Scientist: The starting design is a nanobody against a phosphoenolpyruvate-utilizing N-terminal domain-containing protein from Lacrimispora sp.

The target sequence, possibly a single domain, is: MMRGTSASAGIGIGKAVVVEETELKIKKETIADPEAEKVRFQAAVKQAIEETEVLAKDLATRVGPKEAEILNGHLLLFSDMFLMGEIENIIAGESVNSEYAIENVCNTYADTFASMGDELMQQRATDMRDIKTRMQKILMGVSSVDIAALPEGSVIVAKDLTPSMTA

The nanobody sequence is: DVQLQESGGGLVQAGGSLRLSCAASGSLFSFNSVGWWRQAPGKEREFVARINRDGDTKLADSVKGRFTISIDSAENTLALQMNRLKPEDTAVYYCFAVGFTVYWGQGTQVTVSS

The predicted pose of the binder on its target:
């Protein structure tokens, strides 16, 4: 199995697992209780942190510490009070669902970083889009492949795999 | 704690000019990049312009040749000079600064009447 195009591609001998990235369809929806929606958002962030911590430790062991560094960067973003505060402000100020508020804020941040033209900022843009998708999948109940649950010796093959899926 | 405050918005006739300013509580040169986003009613947010610490500028295609972004170092303000304004430039304009994270202002309304 040759190395594929991904954030953490691996090469190995084993059973191939093909992972298809699900394209999320985010609709802006008006909600009746912004405070309850903020709680729902906060719960999704907490779940994303817990899942990412497990994945980063497992990925460092099974693939390598370099690949795990990307997920550690995601943990820093989930802990960014300014970013999370902006999302909560959209939920409260516009009375909209969390999935839309996340889409709005994360895309703005990602495009801002991408506009700056250097490789470090391009990586920040990619990281932003990845955490956006991870939070939205949790909120929408879309399952992600749990690499830790795959049989030992499995090799992940995907056309365009995000770092969160490679864990 | 970073605070950004926009000013200079208002009502202007098509073809006119307007200058937006953004003041920061600390030096604008301490940020990696500063710039402007806008959001028109019922539309998605749109990048307008940014200027990096090294002076490199980028403007959205929709505003190239009409808008100029600059920093006034004496006043420590970010400016957006908007010329030949069109009704489609009507939006809330948000100042941003990229440092440890992205910092945002509260926005200023620009309305271009036909």
């Amino acid at each position: 199995m040759m190395r594929g195009t991904s954030a953490s591609a691996g090469i190995g001998i084993g059973k191939a697992v093909v992972v298809e990235e699900t394209e999320l369809k985010i609709k802006k929806e008006t909600i009746a209780d912004p405070e309850a929606e903020k709680v729902r958002f906060q719960a999704a962030v907490k779940q994303a942190i817990e899942e990412t911590e497990v994945l980063a430790k497992d990925l460092a062991t099974r693939v390598g510490p370099k690949e795990a560094e990307i997920l550690n960067g995601h943990l820093l973003l989930f802990s960014d009070m300014f970013l999370m505060g902006e999302i909560e402000n959209i939920i409260a100020g516009e009375s909209v669902n969390s999935e839309y508020a996340i889409e709005n804020v994360c895309n703005t941040y990602a495009d801002t970083f991408a506009s700056m033209g250097d490789e470090l900022m391009q990586q920040r843009a990619t990281d932003m889009r990845d955490i956006k998708t991870r939070m939205q999948k949790i909120l929408m109940g879309v399952s992600s492949v749990d690499i830790a649950a795959l049989p030992e010796g499995s090799v992940i093959v995907a056309k365009d795999l995000t770092p969160s899926m490679t864990a | 704690d970073v605070q950004l405050q926009e000013s200079g918005g208002g009502l202007v006739q098509a073809g006119g000019s307007l200058r937006l300013s953004c003041a920061a509580s600390g030096s604008l040169f301490s940020f990696n990049s500063v710039g402007w986003w806008r959001q028109a009613p019922g539309k998605e947010r749109e990048f307008v312009a940014r200027i990096n610490r090294d002076g490199d500028t980028k403007l959205a295609d929709s505003v190239k040749g009409r808008f100029t972004i600059s920093i006034d170092s004496a006043e420590n303000t970010l400016a957006l000079q908007m010329n030949r304004l069109k009704p489609e430039d009507t939006a809330v304009y948000y100042c941003f600064a990229v440092g440890f994270t992205v910092y945002w202002g509260q926005g200023t309304q620009v309305t271009v009447s036909s």

How does it sit?

Colleague: Every structure and binding effect here is computed, with nothing measured. Numbering runs sequentially along each chain, without an antibody scheme.

In the binder's CDR3 loop, F96, V98 and V102 cover a largely hydrophobic helical surface made of target Y109, T112, F113 and M116. Binder T101 hydrogen-bonds to target D80, while the backbones of binder F100 and V102 bond to target R124 and Y109, respectively. From CDR2, R50 and N52 bond to the target backbone at S115 and M116. CDR1's S33 touches target M116, and framework residues including W37 and W104 add packing.

Scientist: Take binder changes N32D and F100Y: predicted gain, loss, or wash?

Colleague: A large loss. In CDR1, N32 only grazes target M116, whereas D32 rests against target L120. Binder Y100 meets target L76 but lacks F100's backbone bond to target R124. The whole pose differs, so neither the new charge nor the new hydroxyl can be blamed alone. The start remains the parent, meaning the best design so far.

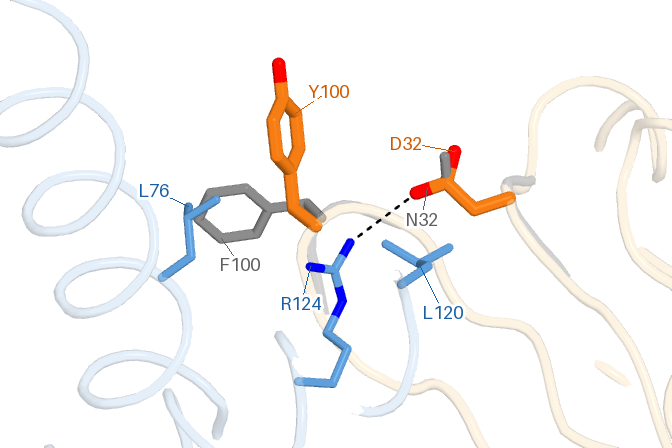
F100Y and N32D near target L76, L120 and R124, with the old binder laid onto the new pose, old side chains gray, new ones orange and target residues blue. Here and below, any dashes link polar atoms that lie close in one sampled model; the text goes by what most predictions agree on, which may be fewer bonds.

Scientist: Does predicted binding rise after N52R and F96Y?

Colleague: No, it falls sharply. The parent's N52 bonds to the backbone of target M116, and its F96 lies against target T112. Both replacements are larger and might crowd those spots, but the mutant has no reliable pose to confirm that.

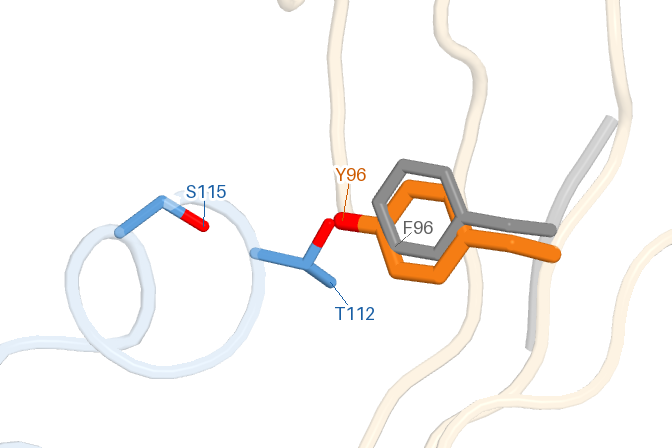
F96Y with target T112 and S115.

Scientist: How does a mutant with S33V, T101I and V102I fare against the parent?

Colleague: Far worse, by prediction. All three add hydrophobic bulk, and isoleucine cannot make T101's side-chain hydrogen bond to target D80. With no dependable placement for this mutant, the cause stays open.

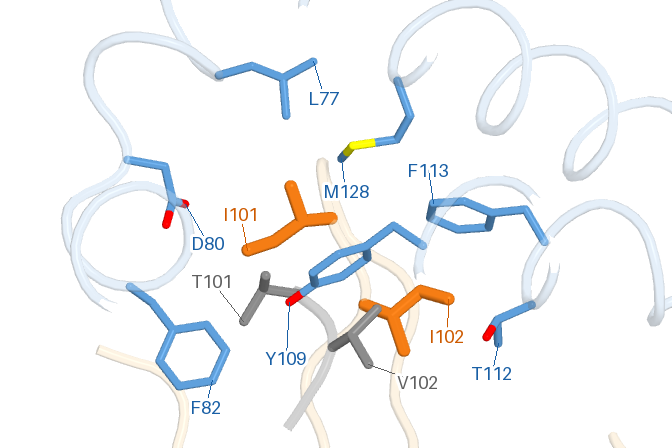
T101I and V102I among target D80, F82, Y109, T112 and F113.

Scientist: A quick check on S33A with T101V: gain, loss, or wash?

Colleague: A predicted loss. Binder A33 still touches target M116. Binder V101 contacts target D80 and Y109, giving up threonine's hydrogen bond and its contact with target F82. Binder N52 also loses its bond to the target backbone, so the new packing may not repay the lost polar contacts.

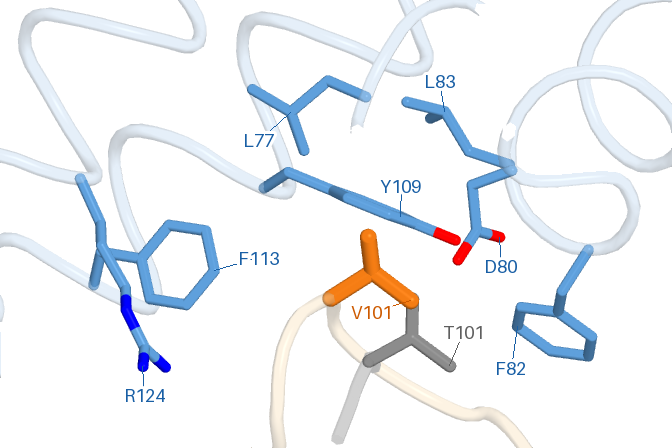
T101V beside target D80, F82, L83 and Y109.

Scientist: Does binding rise with N32D, T101I and V102I?

Colleague: Yes, it is predicted to rise, and this mutant becomes the parent. Binder D32, scarcely engaged as asparagine, forms a salt bridge with target R124 and touches target M121. Binder I101 trades the hydrogen bond for packing across target D80, F82 and Y109, while binder I102 keeps valine's contacts and adds target T112. Larger aliphatic groups plausibly suit this aromatic patch. Yet the same isoleucines fare badly alongside S33V, so the accompanying change matters.

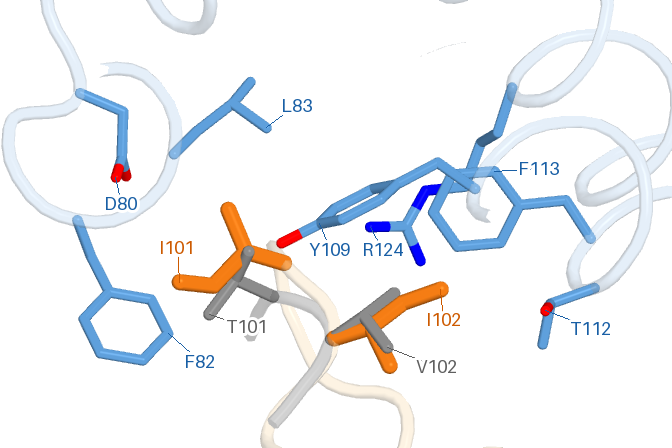
T101I and V102I with target D80, F82, Y109, T112 and F113.

Scientist: How do R50A and F100E fare on that parent?

Colleague: Much worse in the prediction. Binder A50 still touches target M116 but loses arginine's bond to the backbone of target S115. The parent's F100 lies across target L76, L77 and D80 and bonds to target R124, whereas E100 keeps only the L76 contact, and the pose shifts. A carboxylate probably suits those leucines poorly, though either change could be responsible.

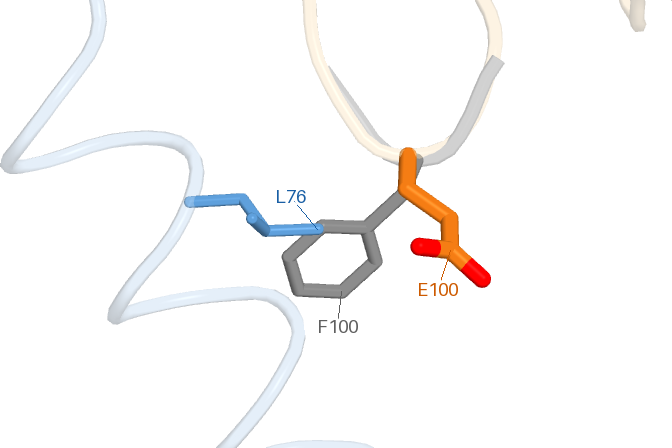
F100E near target L76, with the old binder laid onto the new pose.

Scientist: V98A alone: gain, loss, or wash?

Colleague: A computed gain, and it carries forward. Valine presses against target F113 and M116, while alanine only brushes target F113 and M121. The pose shifts, bringing binder D32, S33 and W37 against target L120, M121 and T112, respectively, at the cost of some earlier contacts. The smaller side chain may let the surrounding surface settle better.

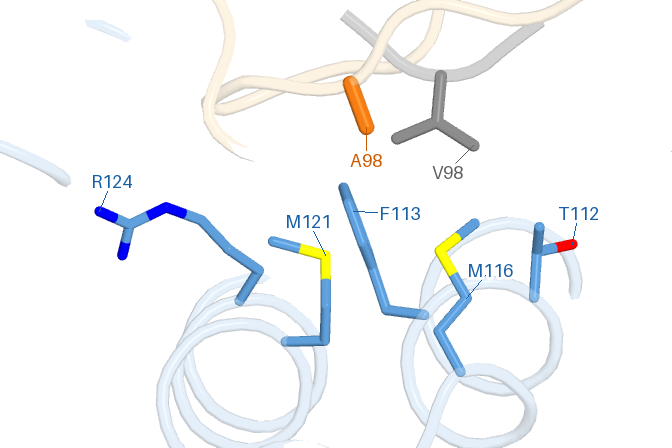
V98A near target F113, M116 and M121.

Scientist: Does binding rise after the reversion I102V?

Colleague: No, predicted binding falls. Valine keeps target Y109 and F113 but loses T112. A backbone bond to target Y109 returns and neighbors pick up contacts, evidently without compensating. This single change suggests that isoleucine's extra carbon fills useful space.

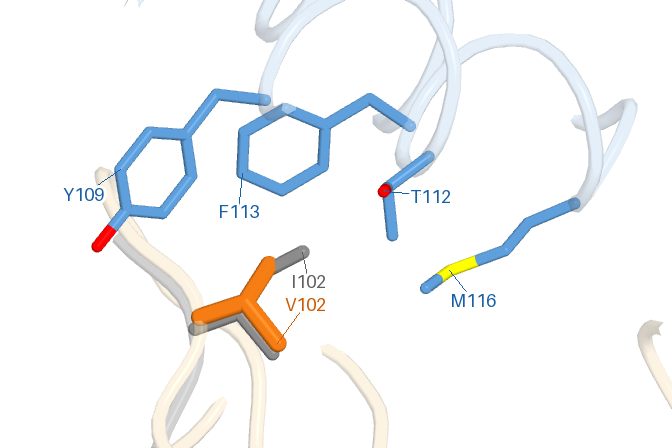
I102V with target Y109, T112, F113 and M116.

Scientist: How does the N52A and I101L mutant compare with the parent?

Colleague: It is expected to fare worse. Binder 52 loses its faint contact with target D118. Binder L101 keeps target L83 and Y109 but exchanges F82 for L77. Isoleucine's branching may fit better, although the two changes aren't separated.

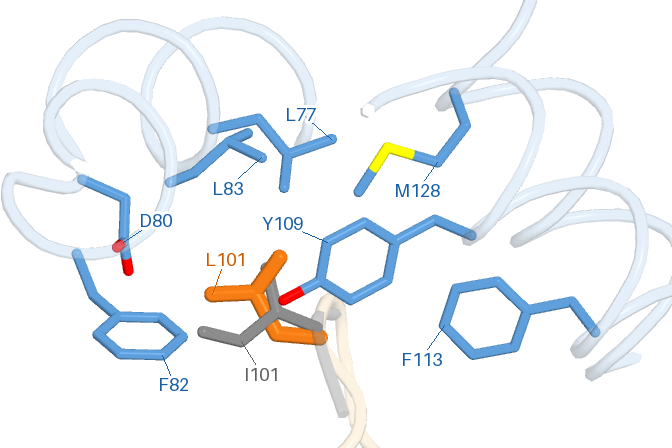
I101L among target L77, F82, L83 and Y109.

Scientist: S33V with F100Y: gain, loss, or wash?

Colleague: A predicted gain, giving a new parent. Binder V33 touches target M121, as serine does, and binder Y100 keeps phenylalanine's contacts with target G73, L76, L77 and R124. Binder R50 gains a bond to the backbone of target G117 but loses a salt bridge to target D118, and binder D32 loses its bridge to target R124.

Valine may suit the methionine better, but the contacts don't clearly explain the gain. Both changes appear in earlier losing mutants, so their value may depend on their surroundings.

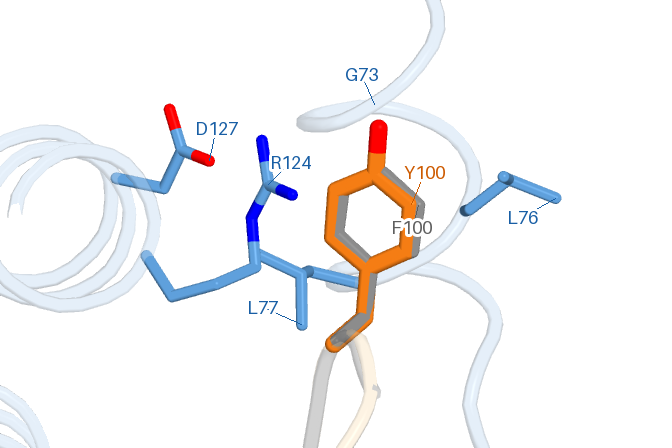
F100Y with target G73, L76, L77, R124 and D127.

Scientist: Does binding rise after F96W, G99S and Y103F?

Colleague: No, modelled binding drops steeply. Binder W96 stays on target M116. Binder S99 makes a backbone bond to target R124, which glycine hardly touches, and the previously unengaged binder 103 reaches target F82. Meanwhile binder R50 swaps its bond to target G117 for the D118 salt bridge. Added contacts need not mean a better fit, and no single culprit emerges.

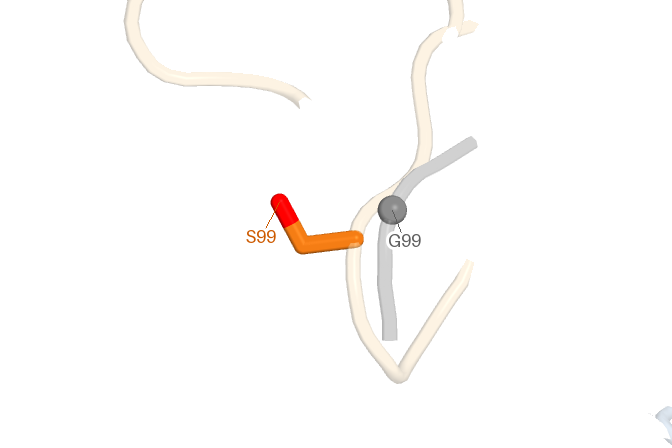
G99S, with no target residue close enough to draw.

Scientist: How does I102M fare?

Colleague: Far worse, as computed. Methionine retains target Y109, T112 and F113 and even adds M116, so the contacts alone don't explain it. Since valine also loses here, I infer that the site favors isoleucine's combination of size and branched shape.

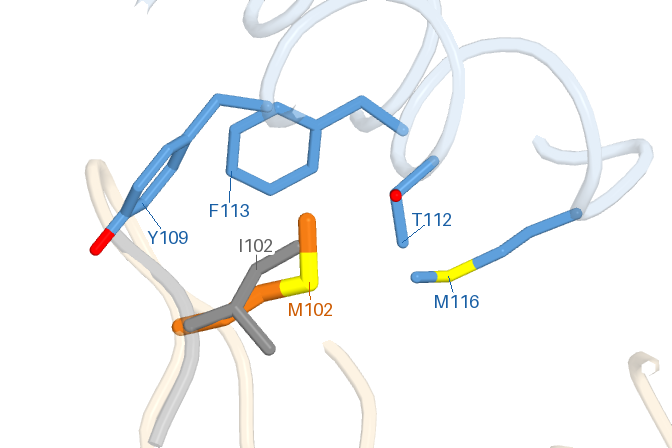
I102M against target Y109, T112, F113 and M116.

Scientist: And V33I: gain, loss, or wash?

Colleague: A predicted wash, so the parent keeps valine. Isoleucine reaches target M116 and D118 as well as M121. There seems to be room for the extra carbon but little reward.

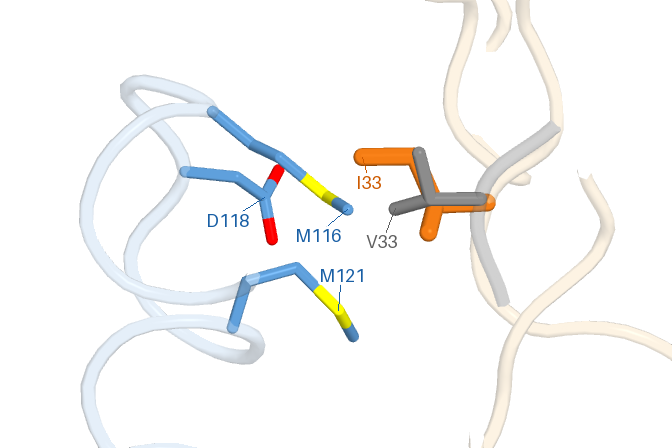
V33I beside target M116, D118 and M121.

Scientist: Is binding expected to rise with R50T and F96W?

Colleague: No, it falls a long way. The parent's R50 bonds to the backbone of target M116 and G117, and its F96 rests on that methionine. Threonine probably lacks the reach and tryptophan may be too bulky, but the mutant's pose is too uncertain to tell.

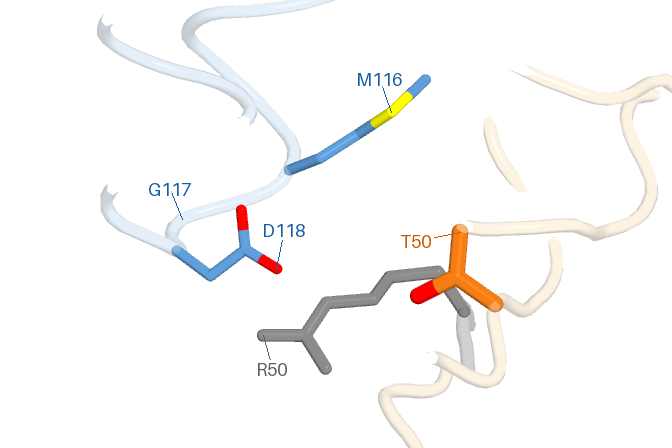
R50T near target M116, G117 and D118.

Scientist: How do V33G, I102F and Y103I fare together?

Colleague: They are predicted to fare much worse. Glycine removes the side chain touching target M121, and phenylalanine puts a ring where isoleucine meets target Y109, T112 and F113. Binder Y103 has no stable target contact to lose. No trustworthy pose emerges, so lost packing and crowding are only guesses.

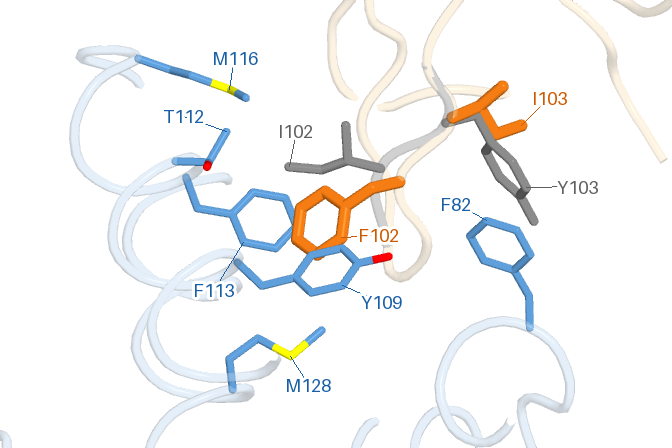
I102F and Y103I near target F82, Y109, T112 and F113, with the mutant laid onto the parent's pose.

Scientist: The reversions V33S, A98V and I101T: gain, loss, or wash?

Colleague: A large predicted loss. Binder V98 packs against target F113 and M121 more than alanine does. However, binder S33 now only skims target M121, and binder T101 loosens from target D80, F82, L83 and Y109. Binder R50 loses its backbone bonds, although the salt bridges from binder D32 and R50 return. This fits the idea that bulk at 98 hinders packing elsewhere, without isolating it.

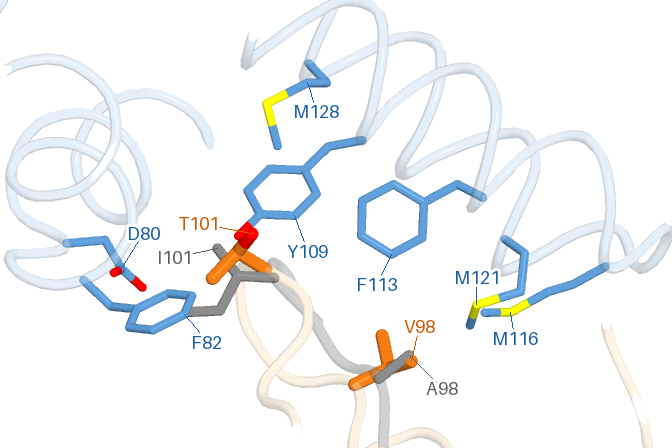
I101T and A98V among target D80, F82, Y109, F113 and M121.

Scientist: Does binding rise after D32V?

Colleague: No, it is predicted to fall. Both side chains touch target L120 and M121, and binder I102 gains a backbone bond to target Y109, so the contacts don't account for the loss. Aspartate might offer better solvation or a longer-range attraction to target R124.

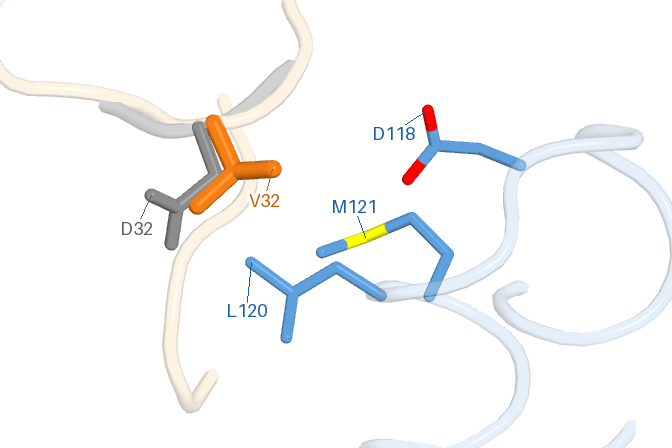
D32V beside target D118, L120 and M121.

Scientist: Which design comes out best overall?

Colleague: The one carrying N32D, S33V, V98A, F100Y, T101I and V102I. It is predicted to bind far better than the start, with a confidently modelled interface.

Its sequence is: DVQLQESGGGLVQAGGSLRLSCAASGSLFSFDVVGWWRQAPGKEREFVARINRDGDTKLADSVKGRFTISIDSAENTLALQMNRLKPEDTAVYYCFAAGYIIYWGQGTQVTVSS

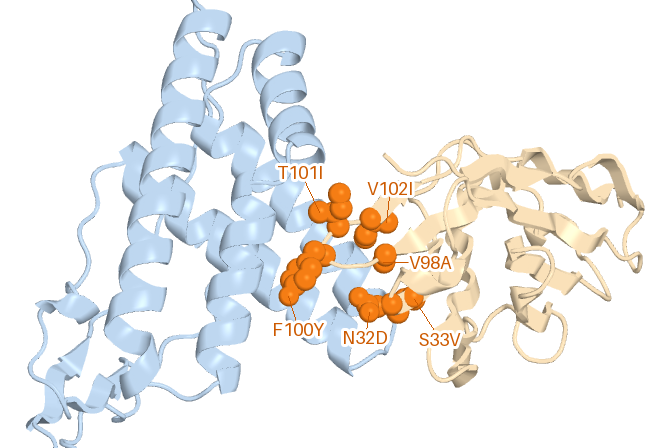
The final complex, with the target pale blue, the binder pale orange and side chains that differ from the start as orange spheres.

Scientist: So what does this target want from a binder?

Colleague: The predictions favor a closely fitted hydrophobic CDR3. Binder I102 covers target Y109, T112 and F113, binder I101 meets target D80, F82, L83 and Y109, and an aromatic ring at binder 100 lies over target G73, L76, L77 and R124. A small alanine at binder 98 appears to help them seat, with binder F96 on target M116 and framework W37 and W104 on target T112.

Around that core, they favor aspartate at binder 32 and valine or isoleucine at 33, both against target M121. Binder R50 bonds to the backbone of target M116 and G117, and binder N52 to target D118.

Single changes argue against valine at binder 32 or 98, and against valine or methionine at 102. Combined changes warn, less certainly, against replacing binder R50, N52 or I101, enlarging F96, or putting an acid at 100. Side-chain shape seems to matter more here than extra contacts or salt bridges.